# Designing a minibinder for the bL12 C-terminal domain

The target is a Corynebacterium protein containing the C-terminal domain of large ribosomal subunit protein bL12.

Target sequence: MFGKNDAEIQSLKLRISALEETAARQQQLIDQLLQATELQPSIPRSLMPRTSALHPEVLALLNDGKEIAAIKRHREITGAGLKEAKDAIDREKSQRGR

Starting design: SLTVKKLIKIIKKKNPKAYKKGIKLVKKELGIDLDENEDNEEFWNELNDLIDQETLEDWADLLLDVDDEDDLALGIVYFVRWIMAQQ

The 87-residue binder sits against the target through helices 4 and 5 and the loop between them. Its W59, L62, V66 and Y78 meet a nonpolar patch formed by target I68, I71 and L82, while its E54 and D65 form salt bridges with target K66 and K72.

All structures and binding outcomes here are computed, not measured. Every substitution is made in the binder and judged against the baseline, the best design so far.

## Design 1

Problem: In helix 4, D61 rests against target K72. What does D to W at position 61 do?

Solution: By the model, binding becomes far less likely, and no reliable pose emerges. A bulky, uncharged ring probably suits the lysine less well than a small acid.

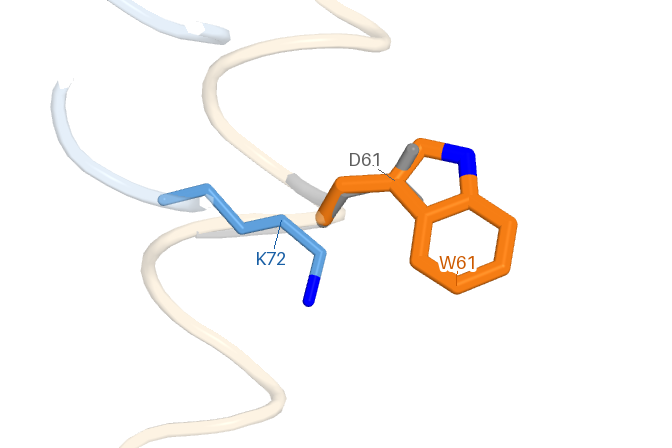
D to W at position 61 near target K72, with the old side chain gray, the new one orange and target residues blue. Dashes in these pictures mark polar contacts in a single prediction; the discussion ignores those that don't recur across predictions.

## Design 2

Problem: Helix 4 takes L to N at position 62 and D to N at position 65. L62 contacts target I68, I71, K72 and L82; D65 pairs with target K72. How does this design fare?

Solution: It is far less likely to bind, by the model, and its placement is uncertain. Nonpolar packing and a charge disappear together, so either could be responsible.

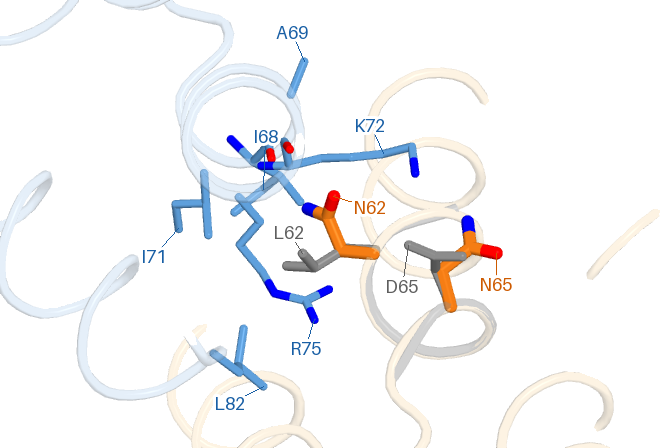
N62 and N65, overlaid on the earlier pose near target I68, K72 and L82.

## Design 3

Problem: D58 in helix 4 touches target I68, and W82 in helix 5 grazes target E67 and I68. What follows from D to Q at position 58 with W to R at position 82?

Solution: The model makes binding far less likely and finds no dependable pose. Arginine may be unwelcome on this lysine-rich face, but its effect is not isolated.

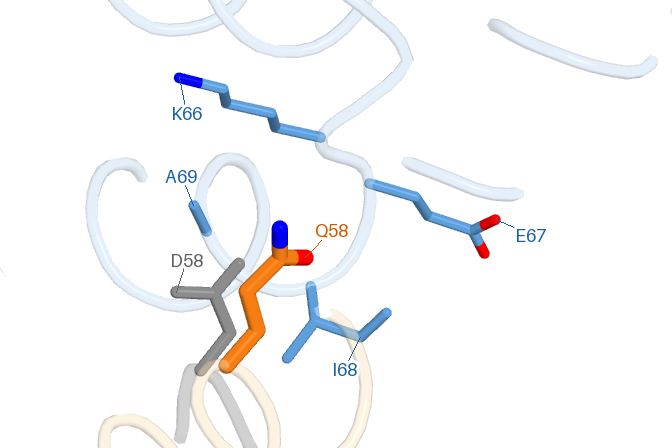
D to Q at position 58, near target K66 and I68.

## Design 4

Problem: D49 in helix 3 has no lasting target contact, and T55 in helix 4 brushes target I68. What about D to N at position 49 with T to N at position 55?

Solution: This design is more likely to bind, by the model, and becomes the baseline. Both asparagines keep their predecessors' distant roles, while binder W82 now packs against target I68. That added nonpolar contact may help, though neither substitution can be credited alone.

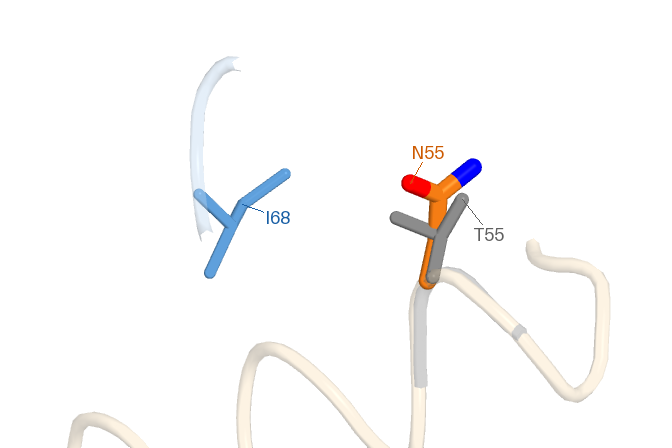
T to N at position 55, near target I68.

## Design 5

Problem: In helix 5, D71 lies against target G81 and L82 and hydrogen-bonds to the backbone of target L82 and K83. What does D to V at position 71 do?

Solution: Binding is far less likely, by the model, with no trustworthy pose. Aspartate can accept hydrogen bonds from backbone NH groups at the start of a helix. Valine's side chain cannot, which plausibly explains the loss.

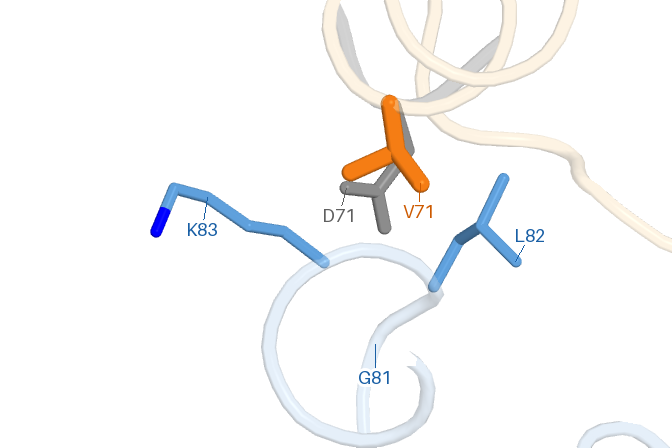
V71, overlaid on the earlier pose near target G81, L82 and K83.

## Design 6

Problem: Loop residue V66 touches target L82, and D71 bonds to the nearby target backbone. How does V to Y at position 66 fare with D to S at position 71?

Solution: The model rates the pair far less likely to bind and cannot place the binder reliably. Serine may be a poor stand-in for the acid, or tyrosine may crowd the loop.

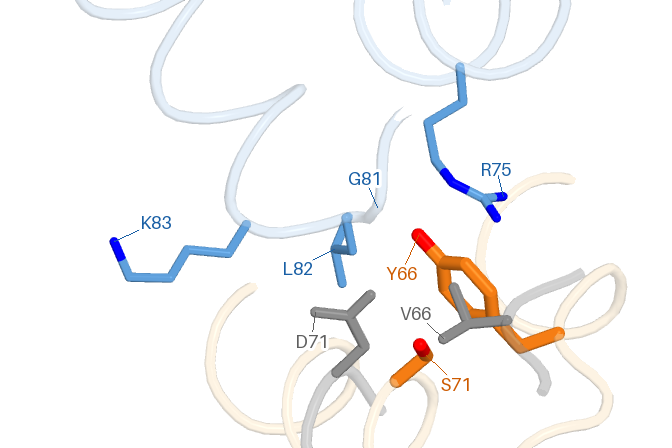
Y66 and S71 near target R75, G81, L82 and K83.

## Design 7

Problem: In the baseline, D65 forms salt bridges with target K72 and R75. What happens with D to A at position 65?

Solution: By the model, binding is about as likely as before, and the baseline stands. A65 only skims target R75, and binder V66 loses its contact with target L82. These salt bridges appear dispensable, perhaps because water competes for exposed charges.

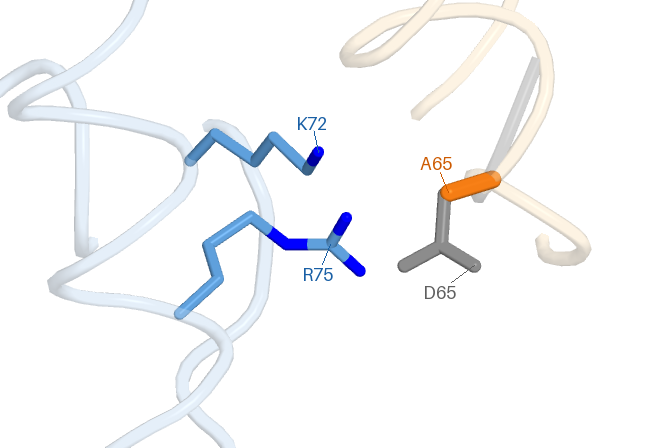
D to A at position 65, near target K72 and R75.

## Design 8

Problem: Starting again from D65, paired with target K72 and R75, what does D to N at position 65 do?

Solution: This design is far less likely to bind, by the model. N65 just grazes target R75, although binder D61 gains a salt bridge with target K72 and binder W82 a hydrogen bond to target E67. Since alanine is tolerated, lost charge alone cannot be the reason, and the contacts leave the difference unexplained.

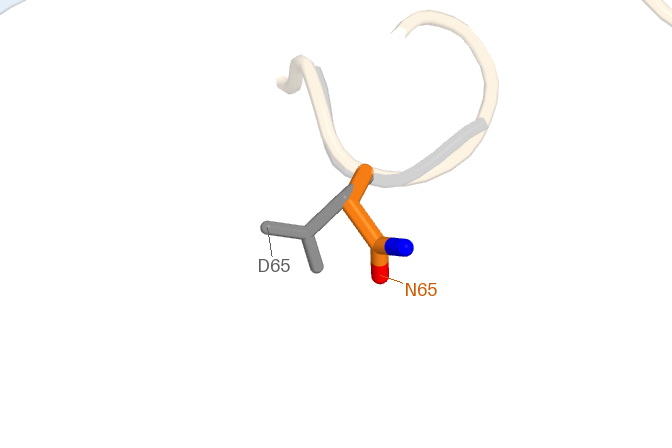
D to N at position 65, with no target residue close enough to draw.

## Design 9

Problem: N48 in helix 3 makes no persistent target contact, while Y78 in helix 5 lies against target L82 and K86. What follows from N to D at position 48 with Y to A at position 78?

Solution: The modelled chance of binding falls steeply. D48 stays out of contact, and A78 reaches target K86 but not L82. Binder W82 gains a hydrogen bond to target E67, while binder D65 loses its bridge to target R75. Losing the ring's cover over the leucine is a plausible cause, though not an isolated one.

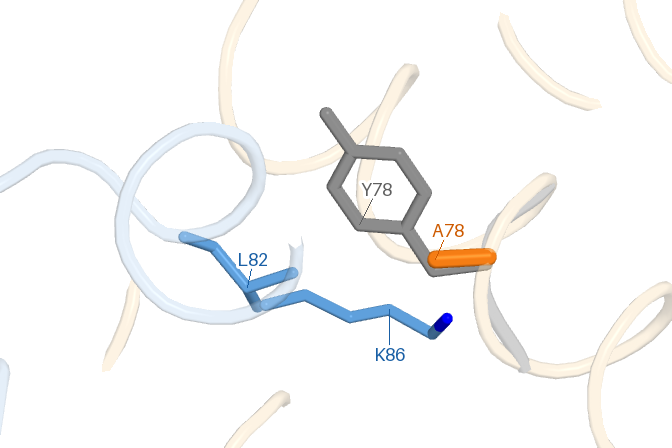
Y to A at position 78, near target L82 and K86.

## Design 10

Problem: D58 now pairs with target K66 and touches target I68; D61 rests on target K72. What about D to N at position 58 with D to F at position 61?

Solution: By the model, the result is far less likely to bind and has no settled pose. As in design 1, a ring replaces the acid at 61, suggesting a poor match, although N58 may contribute.

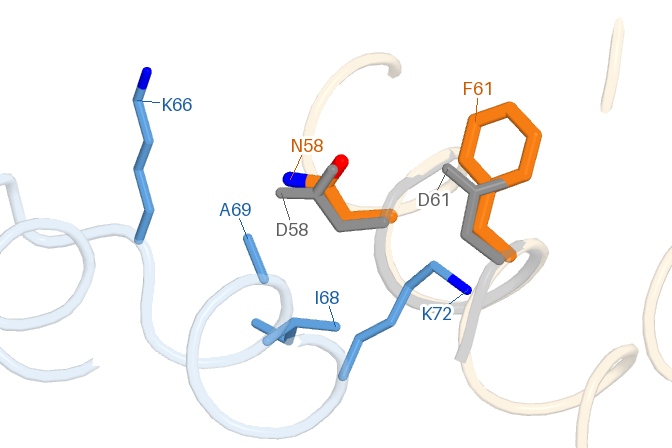
N58 and F61 near target K66, I68 and K72.

## Design 11

Problem: Helix 4 takes D to E at position 58 and L to W at position 63. D58 contacts target K66 and I68, while L63 brushes target L82. What results?

Solution: Binding becomes far less likely, by the model. E58 keeps target I68 but loses the salt bridge, and W63 makes no stable target contact. Binder V66 leaves target L82, and binder D65 trades target R75 for proximity to the like-charged target E76. The larger side chains may together disturb how helix 4 sits.

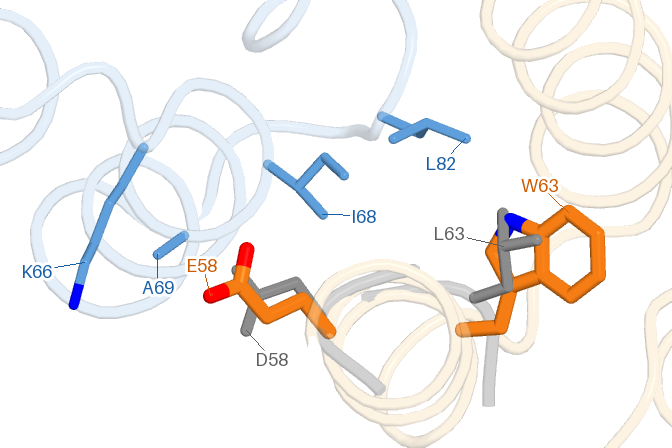
E58 and W63 near target K66, I68 and L82.

## Design 12

Problem: D71 bonds to the backbone of target L82 and K83, and Y78 covers target L82 and K86. How does D to Y at position 71 fare with Y to L at position 78?

Solution: The model finds binding far less likely and gives no firm pose. Losing the aspartate could suffice, as in design 5, so this says little about leucine at 78.

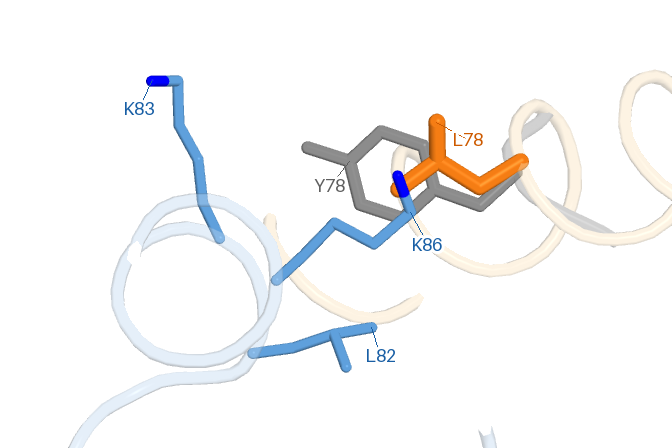
L78, overlaid on the earlier pose near target L82, K83 and K86.

## Design 13

Problem: D58 bridges to target K66 and leans on target I68. What does D to A at position 58 do?

Solution: By the model, this design is more likely to bind, and it becomes the baseline. The pose shifts: A58 keeps target I68 and gives up K66, while binder D61 gains a salt bridge with target K72. Small, nonpolar and helix-favoring, alanine probably fits beside the isoleucine better than an acid or amide.

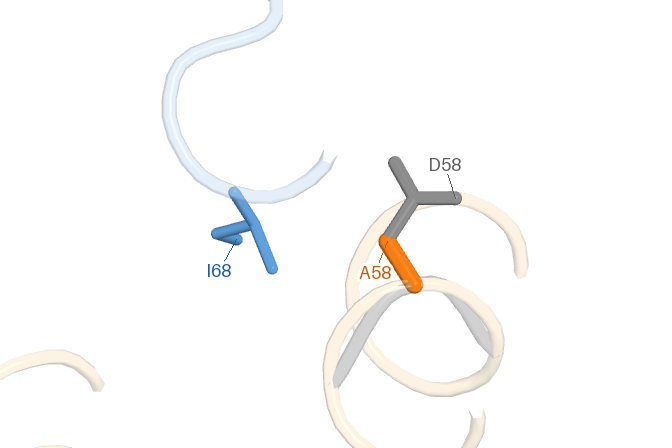
D to A at position 58, near target I68.

## Design 14

Problem: K28 in helix 2 has no regular target contact; L62 nestles among target I68, I71, K72 and L82. What follows from K to D at position 28 with L to F at position 62?

Solution: Binding is far less likely, by the model, and the pose is unresolved. Phenylalanine may be too large for the leucine's space, though the charge reversal could also affect the binder's fold.

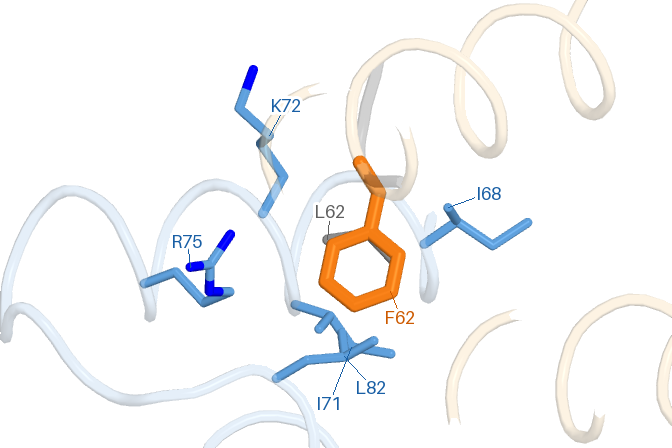
F62, overlaid on the earlier pose near target I68, I71, K72 and L82.

## Design 15

Problem: N55 in helix 4 skims target I68, and G75 in helix 5 skims target L82. What about N to V at position 55 with G to W at position 75?

Solution: The model judges this design far less likely to bind, with no credible pose. Glycine may leave room that tryptophan would fill, but valine's share is unknown.

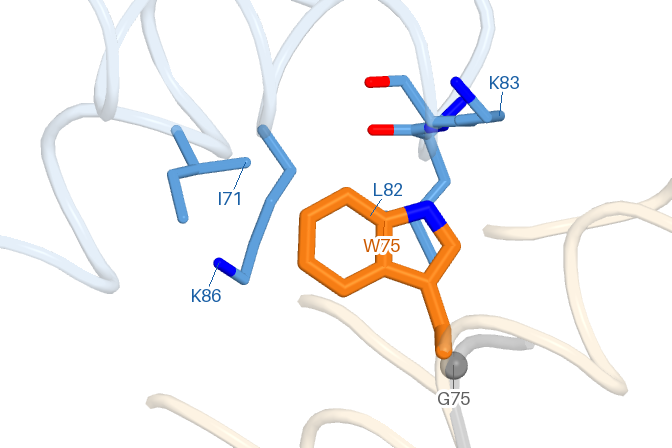
W75, overlaid on the earlier pose near target I71, L82, K83 and K86.

## Design 16

Problem: L62 sits amid target I68, I71, K72 and L82. What does L to Y at position 62 do alone?

Solution: By the model, binding is far less likely, and no clear pose remains. Alongside the designs with asparagine and phenylalanine, this suggests that the site needs both leucine's shape and its nonpolar character.

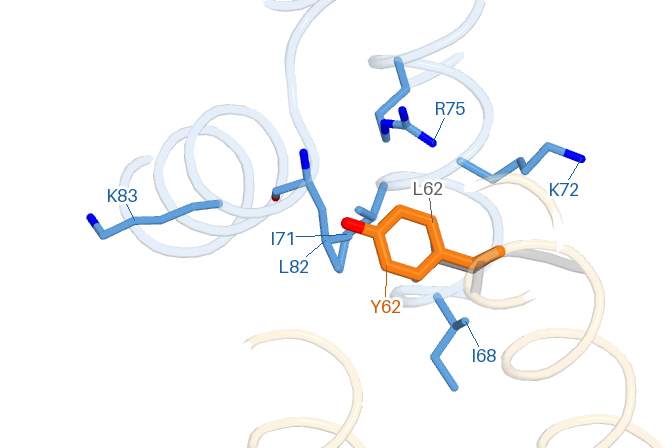
Y62, overlaid on the earlier pose near target I68, I71, K72 and L82.

## Design 17

Problem: In helix 5, D71 bonds to the backbone of target L82 and K83, and L74 lies along target K83. How does D to W at position 71 fare with L to Q at position 74?

Solution: The pair is far less likely to bind, by the model, and cannot be placed with confidence. Losing the aspartate's hydrogen bonds is again a likely cause, which leaves glutamine's effect unknown.

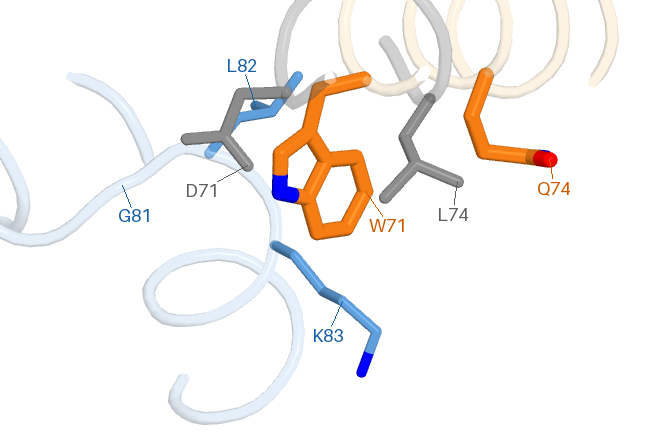
W71 and Q74 near target G81, L82 and K83.

## What this target wants

The best is design 13, which carries D to N at position 49, T to N at position 55 and D to A at position 58. By the model, it is far more likely to bind than the starting design, and its predicted interface is confident.

Final design: SLTVKKLIKIIKKKNPKAYKKGIKLVKKELGIDLDENEDNEEFWNELNNLIDQENLEAWADLLLDVDDEDDLALGIVYFVRWIMAQQ

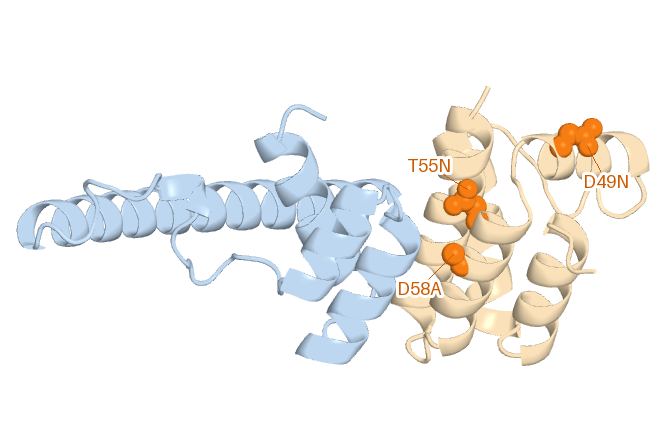
The final complex, with the target pale blue, the binder pale orange and side chains that differ from the start as orange spheres.

The predictions favor nonpolar cover for target I68, I71 and L82, centered on leucine at binder position 62. Binder W59, W82 and a small A58 meet target I68, while binder V66 and Y78 meet target L82 and binder L74 lies along target K83. Of these surrounding positions, only 58 is tested alone.

They also favor aspartate at binder position 71, bonding to the backbone of target L82 and K83, and at 61, facing target K72. Other salt bridges seem optional: binder position 58 does better with alanine, and 65 tolerates alanine, though not asparagine.

The predictions argue against replacing D71, putting aromatic rings at binder position 61 or 62 and, more tentatively, adding bulk at 63 or 75 or trimming Y78.